Designing a nanobody against a Paenibacillus DUF3006 protein

The target is a DUF3006 domain-containing protein from Paenibacillus, and the sequence used here may be just one domain of it.

Target sequence: MKSKQAAQEQENYVMLEKNYVLRLKRLPDGVEGDVIMLDAKKPGQATHLFDAPKQSSVDELSAWARQALEAFREG

Starting nanobody (VHH): QLQLVESGGGLVQAGGSLRLSCTASGSTLFMGWFRQGPGKEREFVAYIIVPNGDTYYADSVKGRFTISRDNAKNTLYLQMNSLKSEDTAVYYCAALPASGYGNEKVWGKGTRVTVSS

Structure prediction before any mutation:
Amino acid sequence: MKSKQAAQEQENYVMLEKNYVLRLKRLPDGVEGDVIMLDAKKPGQATHLFDAPKQSSVDELSAWARQALEAFREG
Amino acid sequence: QLQLVESGGGLVQAGGSLRLSCTASGSTLFMGWFRQGPGKEREFVAYIIVPNGDTYYADSVKGRFTISRDNAKNTLYLQMNSLKSEDTAVYYCAALPASGYGNEKVWGKGTRVTVSS
Repeated sequence: MKSKQAAQEQENYVMLEKNYVLRLKRLPDGVEGDVIMLDAKKPGQATHLFDAPKQSSVDELSAWARQALEAFREG
Repeated sequence: QLQLVESGGGLVQAGGSLRLSCTASGSTLFMGWFRQGPGKEREFVAYIIVPNGDTYYADSVKGRFTISRDNAKNTLYLQMNSLKSEDTAVYYCAALPASGYGNEKVWGKGTRVTVSS
């Protein structure tokens, strides 16, 4: 029932907002990742912003990452 | 690990058209075209941000070149119209992998475009 996951490359990331991407690393007991920014002025350049610590689900990691991104940009 | 294969280069008369293709072996966050003319540094031509489809062009090609992508095939296209001798270059496909391969873009080997006057 679940083996379709390995064929879908788009399930390896979440769009947090335009040009800000959470890349996922799935673990046996959760998910972690990093947040990168795609730079419109420097084509082909991705800027690592911060790591996203392990959470039990993608939804939890995404929620954490959105809050962290807001704080990162204000700070 | 991500592989990019370009095709479609060739010799064309000024005012003519060519269509370049680039197929990626895996999922990408962006794909784009760069070019290097004789005696010049490599320069940006056009790219797509894959998740949202936004496109960007260098000023020198706006209105003449169109970038597009077939998401199902992981294939990037560059339609080049109204070609000028200044467009003569080796055209390189570049992409950023969507999964865990680092933040640096991967390059194809290039395809040569020669525009005769």

The site combines strand residues, including Tyr13, Met15, Val21, Arg23 and Glu32 to Asp34, with loop residues such as Lys18, Ala40 and Pro43 to Ala46. Numbering runs sequentially along each chain, without an antibody scheme, and all mutations are in the binder. The structures and binding effects below may be plausible, but they are computed, not measured.

1. Isoleucine 49 to phenylalanine and leucine 96 to tyrosine enlarge two hydrophobic residues. Ile49 grazes target Asn19 and Leu38, while Leu96 rests on target Ala46. The variant is predicted to bind worse than the start and is dropped. It cannot be placed reliably on the target, so crowding by the rings is only a guess.

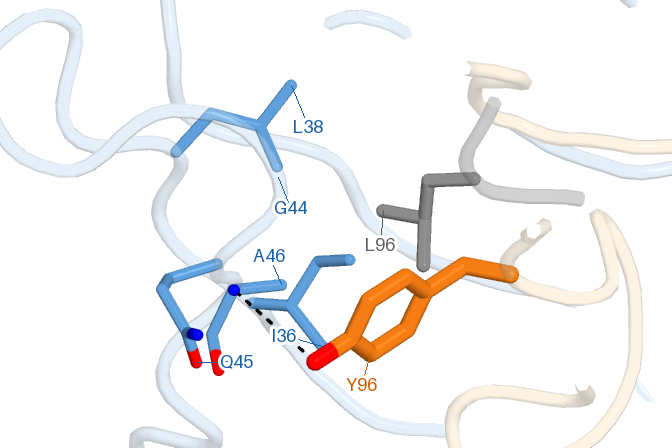
Leucine 96 to tyrosine, with the old side chain gray, the new one orange, and target residues including Leu38, Gly44 and Ala46 blue. These views use one predicted model apiece and draw its polar contacts as dashes; the description keeps to bonds found in a majority of the models.

2. Tyrosine 47 to methionine comes with proline 97 to aspartate. Tyr47 lies against target Pro43 and hydrogen-bonds to the Ala40 backbone; Pro97 just reaches target Arg23. Predicted binding is worse, so the starting design stays. With no dependable model of the complex, neither mutation can be blamed.

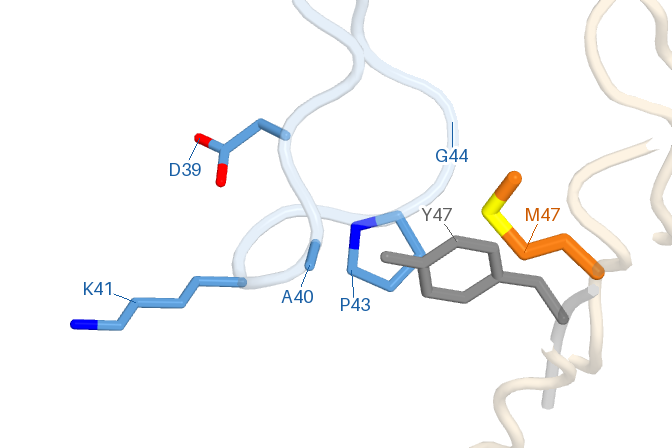
Tyrosine 47 to methionine beside target Ala40, Pro43 and Gly44.

3. Asparagine 103 to proline replaces a residue that hydrogen-bonds to target Arg23 and touches Ala46. This is predicted to bind about equally well and is not kept. Pro103 meets target Ala46 and Thr47. New backbone hydrogen bonds, from binder Pro97 to target Arg23 and binder Gly102 to target Asp34, may offset contacts lost around target Ala40 and Gly44.

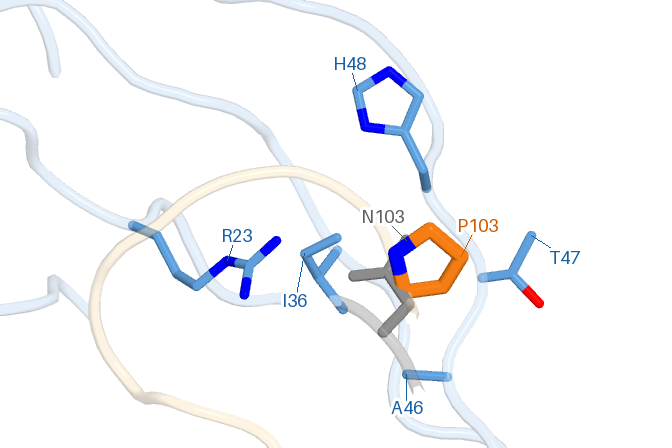
Asparagine 103 to proline near target Arg23, Ala46 and Thr47.

4. Asparagine 52 to aspartate is paired with alanine 98 to leucine. Asn52 brushes target Lys18 and Asn19, and Ala98 sits against target Tyr13. The pair is predicted to bind worse and is discarded. Leucine may be too large beside that tyrosine, but there is no trustworthy pose to check.

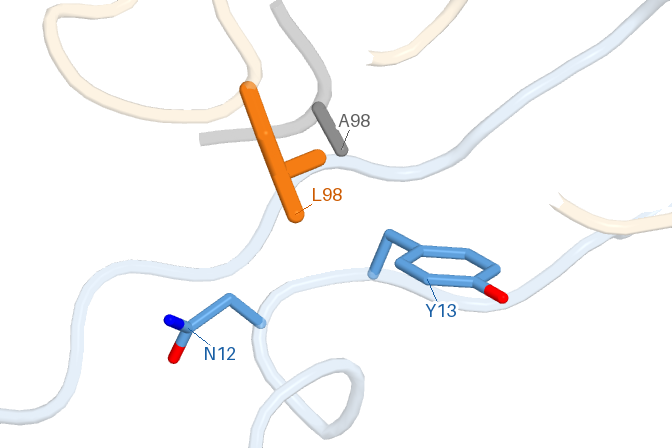
Alanine 98 to leucine next to target Asn12 and Tyr13.

5. Tyrosine 47 to tryptophan changes the ring that contacts target Pro43 and hydrogen-bonds to the Ala40 backbone. The variant is predicted to bind better and becomes the best design so far. Trp47 gives up that bond but covers target Pro43 and Gly44. Binder Phe30 also reaches target Gln45, and binder Lys105 hydrogen-bonds to the target's Gly44 backbone. The broader ring plausibly suits the exposed backbone of this proline-glycine loop.

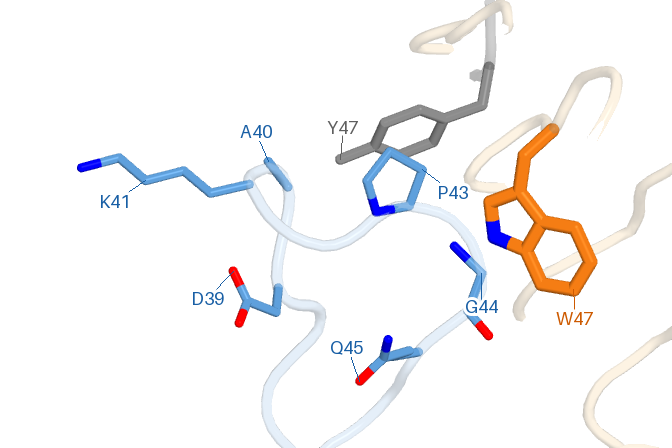
Tyrosine 47 to tryptophan against target Ala40, Pro43 and Gly44.

6. Next come tryptophan 47 to serine and tyrosine 101 to arginine. Trp47 covers target Pro43 and Gly44; Tyr101 contacts target Lys25, Gly33 and Asp34 and hydrogen-bonds to Glu32. Predicted binding is essentially unchanged, and the trial 5 design stays. Ser47 hardly reaches the loop, while Arg101 forms salt bridges with target Glu32 and Asp51. Charge pairing may make up for the lost packing.

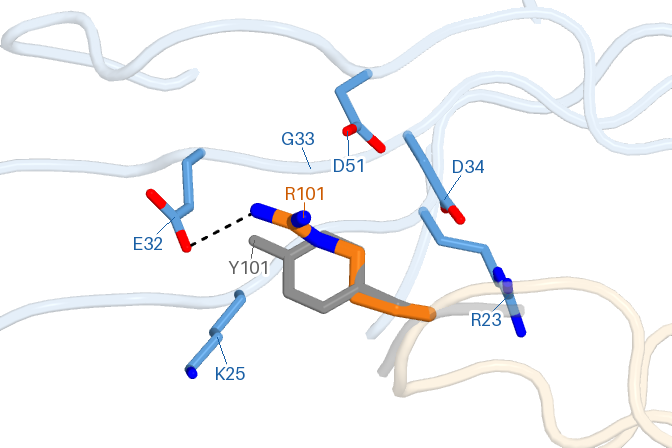
Tyrosine 101 to arginine among target Glu32, Gly33, Asp34 and Asp51.

7. Tryptophan 47 to tyrosine and tyrosine 101 to proline alter the same contacts, at target Pro43 and Gly44 and around target Glu32. This combination is predicted to bind worse and is set aside. Tyr47 recovers its original contacts, but Pro101 only skims target Arg23. Undoing trial 5 could explain the result, and losing the ring at 101 may add to it.

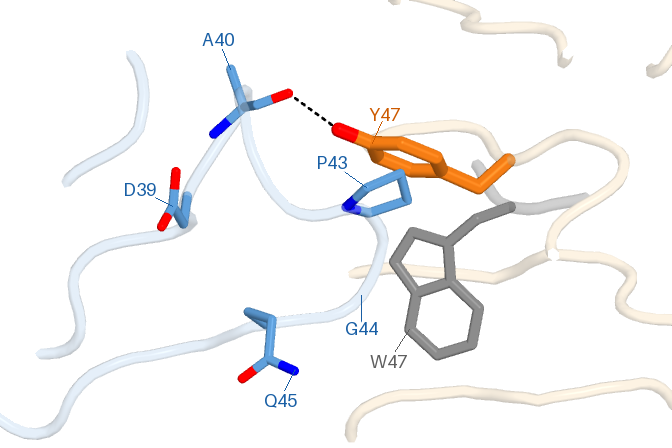
Tryptophan 47 to tyrosine near target Ala40, Pro43 and Gly44.

8. Tryptophan 47 to isoleucine accompanies lysine 105 to tyrosine. Both old residues engage target Gly44, Trp47 by lying across it and Pro43, Lys105 by hydrogen-bonding to its backbone. The prediction is for far worse binding, so neither is kept. No reliable pose emerges, though disturbing both holds on one loop is a possible cause.

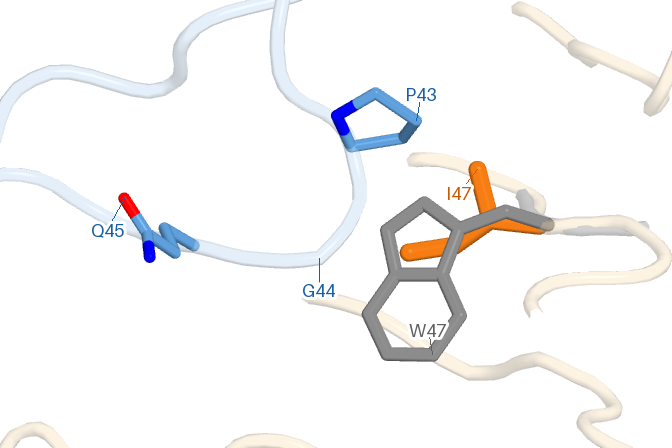
Tryptophan 47 to isoleucine by target Pro43, Gly44 and Gln45.

9. Tryptophan 47 to tyrosine now joins lysine 105 to tyrosine, replacing the same residues on target Pro43 and Gly44. The variant is predicted to bind worse than the best design so far, which stays. Its placement is again uncertain. The loss is smaller than in trial 8, suggesting that tyrosine suits position 47 better than isoleucine in this background.

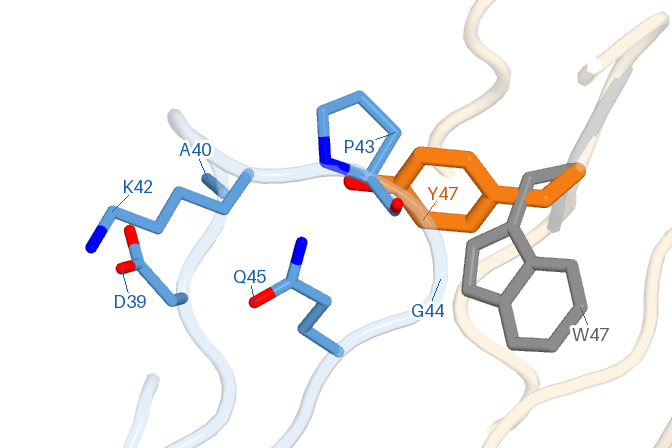
Tryptophan 47 to tyrosine near target Ala40, Pro43 and Gly44, with the variant laid onto the earlier design's pose.

10. This trial combines tryptophan 47 to proline with glycine 100 to glutamate. Trp47 lies on target Pro43 and Gly44, while Gly100 has only marginal contact with target Arg23, Leu24 and Asp34. The pair is predicted to bind better, and both carry forward. Pro47 rests on target Ala40, binder Phe30 trades target Leu38 and Gln45 for Pro43, and Glu100 merely grazes target Arg23. These contacts do not clearly explain the gain.

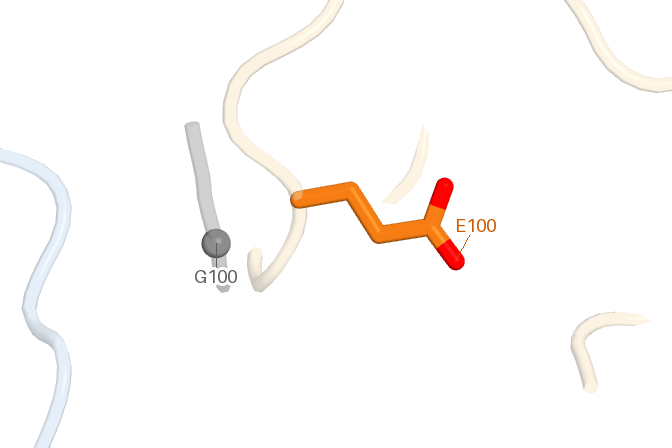
Glycine 100 to glutamate, with no target residue close enough to draw.

11. Phenylalanine 30 to glutamate is made together with proline 47 to tryptophan. Phe30 touches target Pro43 and Gly44, and Pro47 touches target Ala40. Better binding is predicted, making this the best design so far. Glu30 hydrogen-bonds to the target's Gly44 backbone, and Trp47 again covers Pro43 and Gly44. Binder Asn103 gains a backbone-to-backbone bond with target Ala46, although binder Ile49 and Asn52 lose contacts. A closer fit along the loop may be responsible, but the mutations' shares cannot be separated.

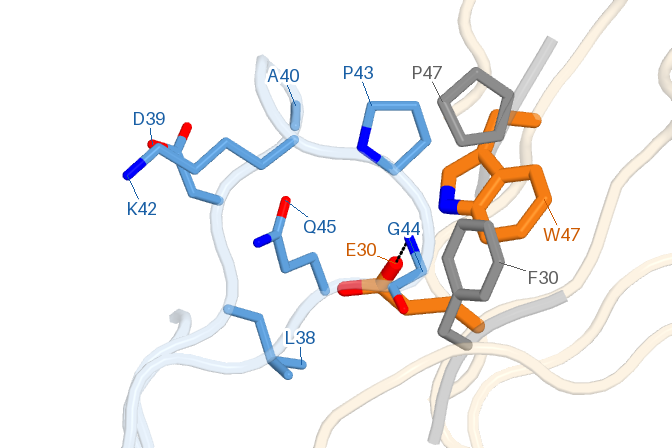
Phenylalanine 30 to glutamate and proline 47 to tryptophan around target Ala40, Pro43 and Gly44.

12. Tryptophan 47 to tyrosine is tried with asparagine 103 to serine. Trp47 covers target Pro43 and Gly44; Asn103 hydrogen-bonds to target Arg23 and both touches and bonds to Ala46. The result is predicted to bind far worse and is dropped. Tyr47 still engages the loop and Ser103 bonds to target Arg23 through its backbone, but binder positions 96 and 103 lose target Ala46, and binder Glu30 loses its Gly44 bond. Those losses probably outweigh the new contacts.

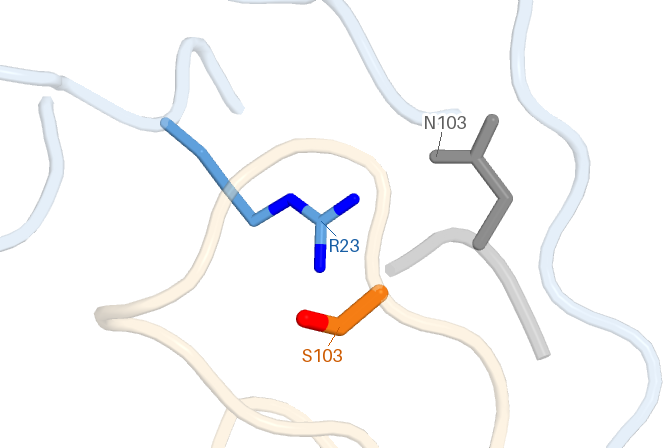
Asparagine 103 to serine near target Arg23, with the old binder laid onto the new pose.

13. Lysine 105 to glycine is the sole mutation. Lys105 now hydrogen-bonds to the target's Pro43 backbone, rests on Gly44 and pairs with it backbone to backbone. Predicted binding is far worse, so lysine stays. The variant has no credible pose. Glycine removes the side chain and adds flexibility, either of which could loosen the hold on this loop.

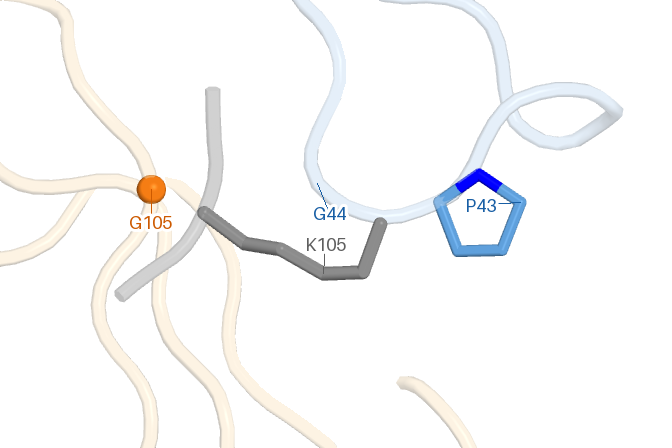
Lysine 105 to glycine by target Pro43 and Gly44, with the variant laid onto the earlier design's pose.

14. Glutamate 100 to glycine and glycine 102 to glutamate move a negative charge along the binder. Both old residues hydrogen-bond to target Arg23 through their backbones. The swap is predicted to bind better and becomes the best design so far. Glu102 keeps its backbone bond, while Gly100 makes no consistent contact. The charge or flexibility may be better placed, but no new contact accounts for the gain.

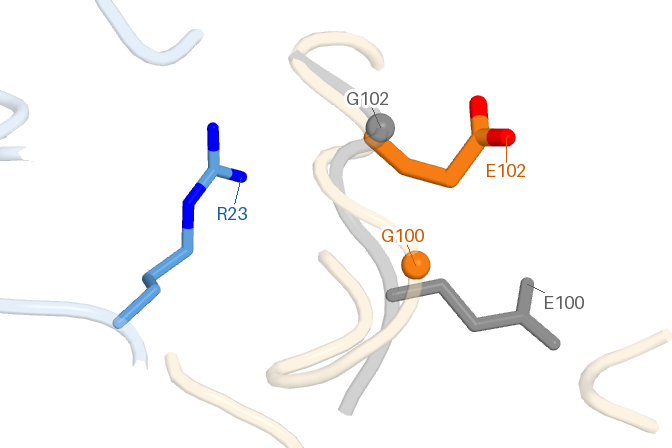
Glycine 102 to glutamate and glutamate 100 to glycine beside target Arg23.

15. Tryptophan 47 to tyrosine comes with tyrosine 101 to serine. Trp47 sits on target Pro43 and Gly44, and Tyr101 on target Arg23, Gly33 and Asp34. This variant is predicted to bind far worse and is not kept. Tyr47 retains only target Gly44, Ser101 has no lasting contact, and binder Glu30 and Asn103 lose their hydrogen bonds to the loop. Shrinking both side chains probably weakens both patches.

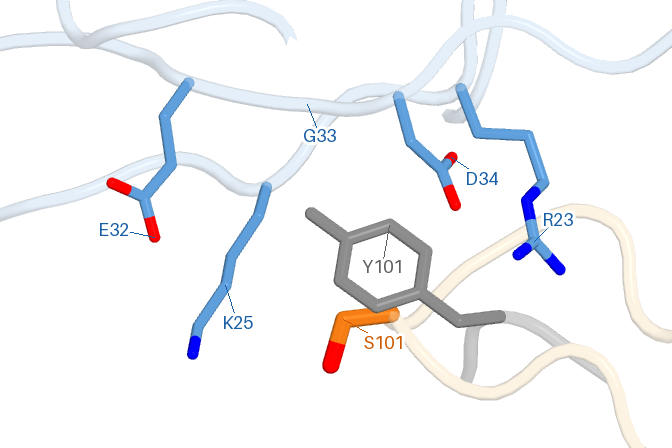
Tyrosine 101 to serine near target Arg23, Gly33 and Asp34.

16. Glutamate 102 to glutamine and lysine 105 to phenylalanine each remove a charge. Glu102 bonds through its backbone to target Arg23, and Lys105 bonds to target Pro43 and Gly44. Far worse binding is predicted, leaving the trial 14 design in place. Gln102 keeps the backbone bond. Phe105 spreads over target Gly44, Gln45 and Ala46 without hydrogen bonds, and binder Asn103 loses its hold on Ala46. Packing seems a poor substitute for those bonds, though the lost charge at 102 may also matter.

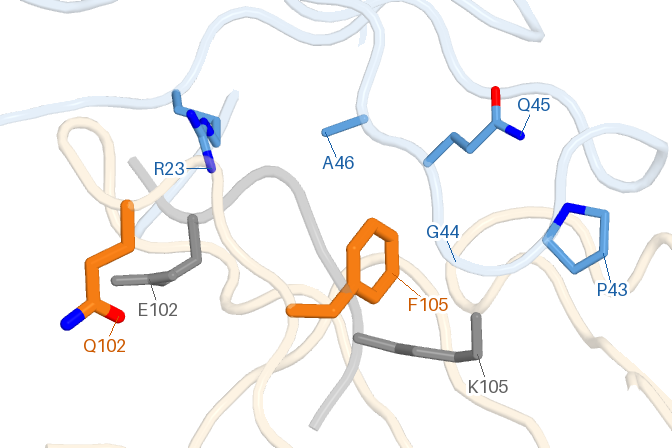
Lysine 105 to phenylalanine and glutamate 102 to glutamine near target Arg23 and Pro43 to Ala46.

The overall best is the trial 14 design, which is predicted to bind far better than the start, with moderate confidence in its modelled interface. Its net mutations are phenylalanine 30 to glutamate, tyrosine 47 to tryptophan and glycine 102 to glutamate.

Final nanobody: QLQLVESGGGLVQAGGSLRLSCTASGSTLEMGWFRQGPGKEREFVAWIIVPNGDTYYADSVKGRFTISRDNAKNTLYLQMNSLKSEDTAVYYCAALPASGYENEKVWGKGTRVTVSS

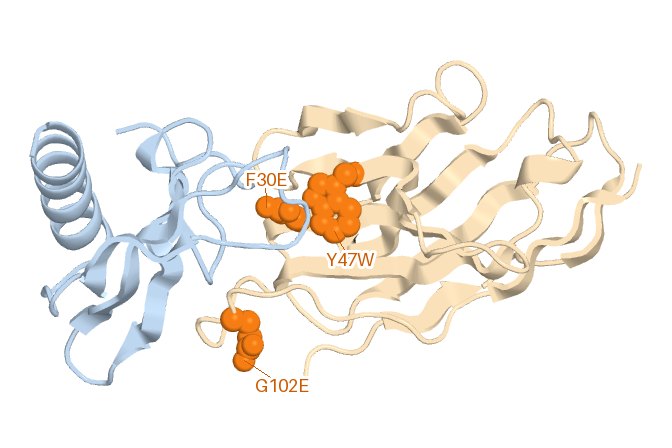
The final complex, with the target pale blue, the binder pale orange and side chains that differ from the start as orange spheres.

So what does this target want? The predictions favor a binder that both covers its Pro43 to Ala46 loop and hydrogen-bonds to that loop's backbone. Binder Trp47 and Leu96 supply packing, while Glu30, Asn103 and Lys105 supply the bonds. Single mutations support tryptophan over tyrosine at 47 and lysine over glycine at 105. Context matters, however: proline and serine at 47 are each tolerated alongside another mutation, as is proline at 103 in the starting design.

Around target Arg23 and Glu32 to Asp34, the predictions favor a large side chain at binder 101, tyrosine or possibly arginine, with the best design placing it between Gly100 and Glu102. Elsewhere, binder Leu29, Pro51 and Ala98 give nonpolar cover to target Tyr13, and binder Asp54 pairs with target Lys18, although no trial isolates their roles.

The changes to avoid, by these predictions, are glycine or an aromatic residue at binder 105, serine or proline at 101, serine at 103, and extra bulk at 49, 96 or 98. Apart from glycine at 105, each of these warnings comes from paired mutations and remains tentative.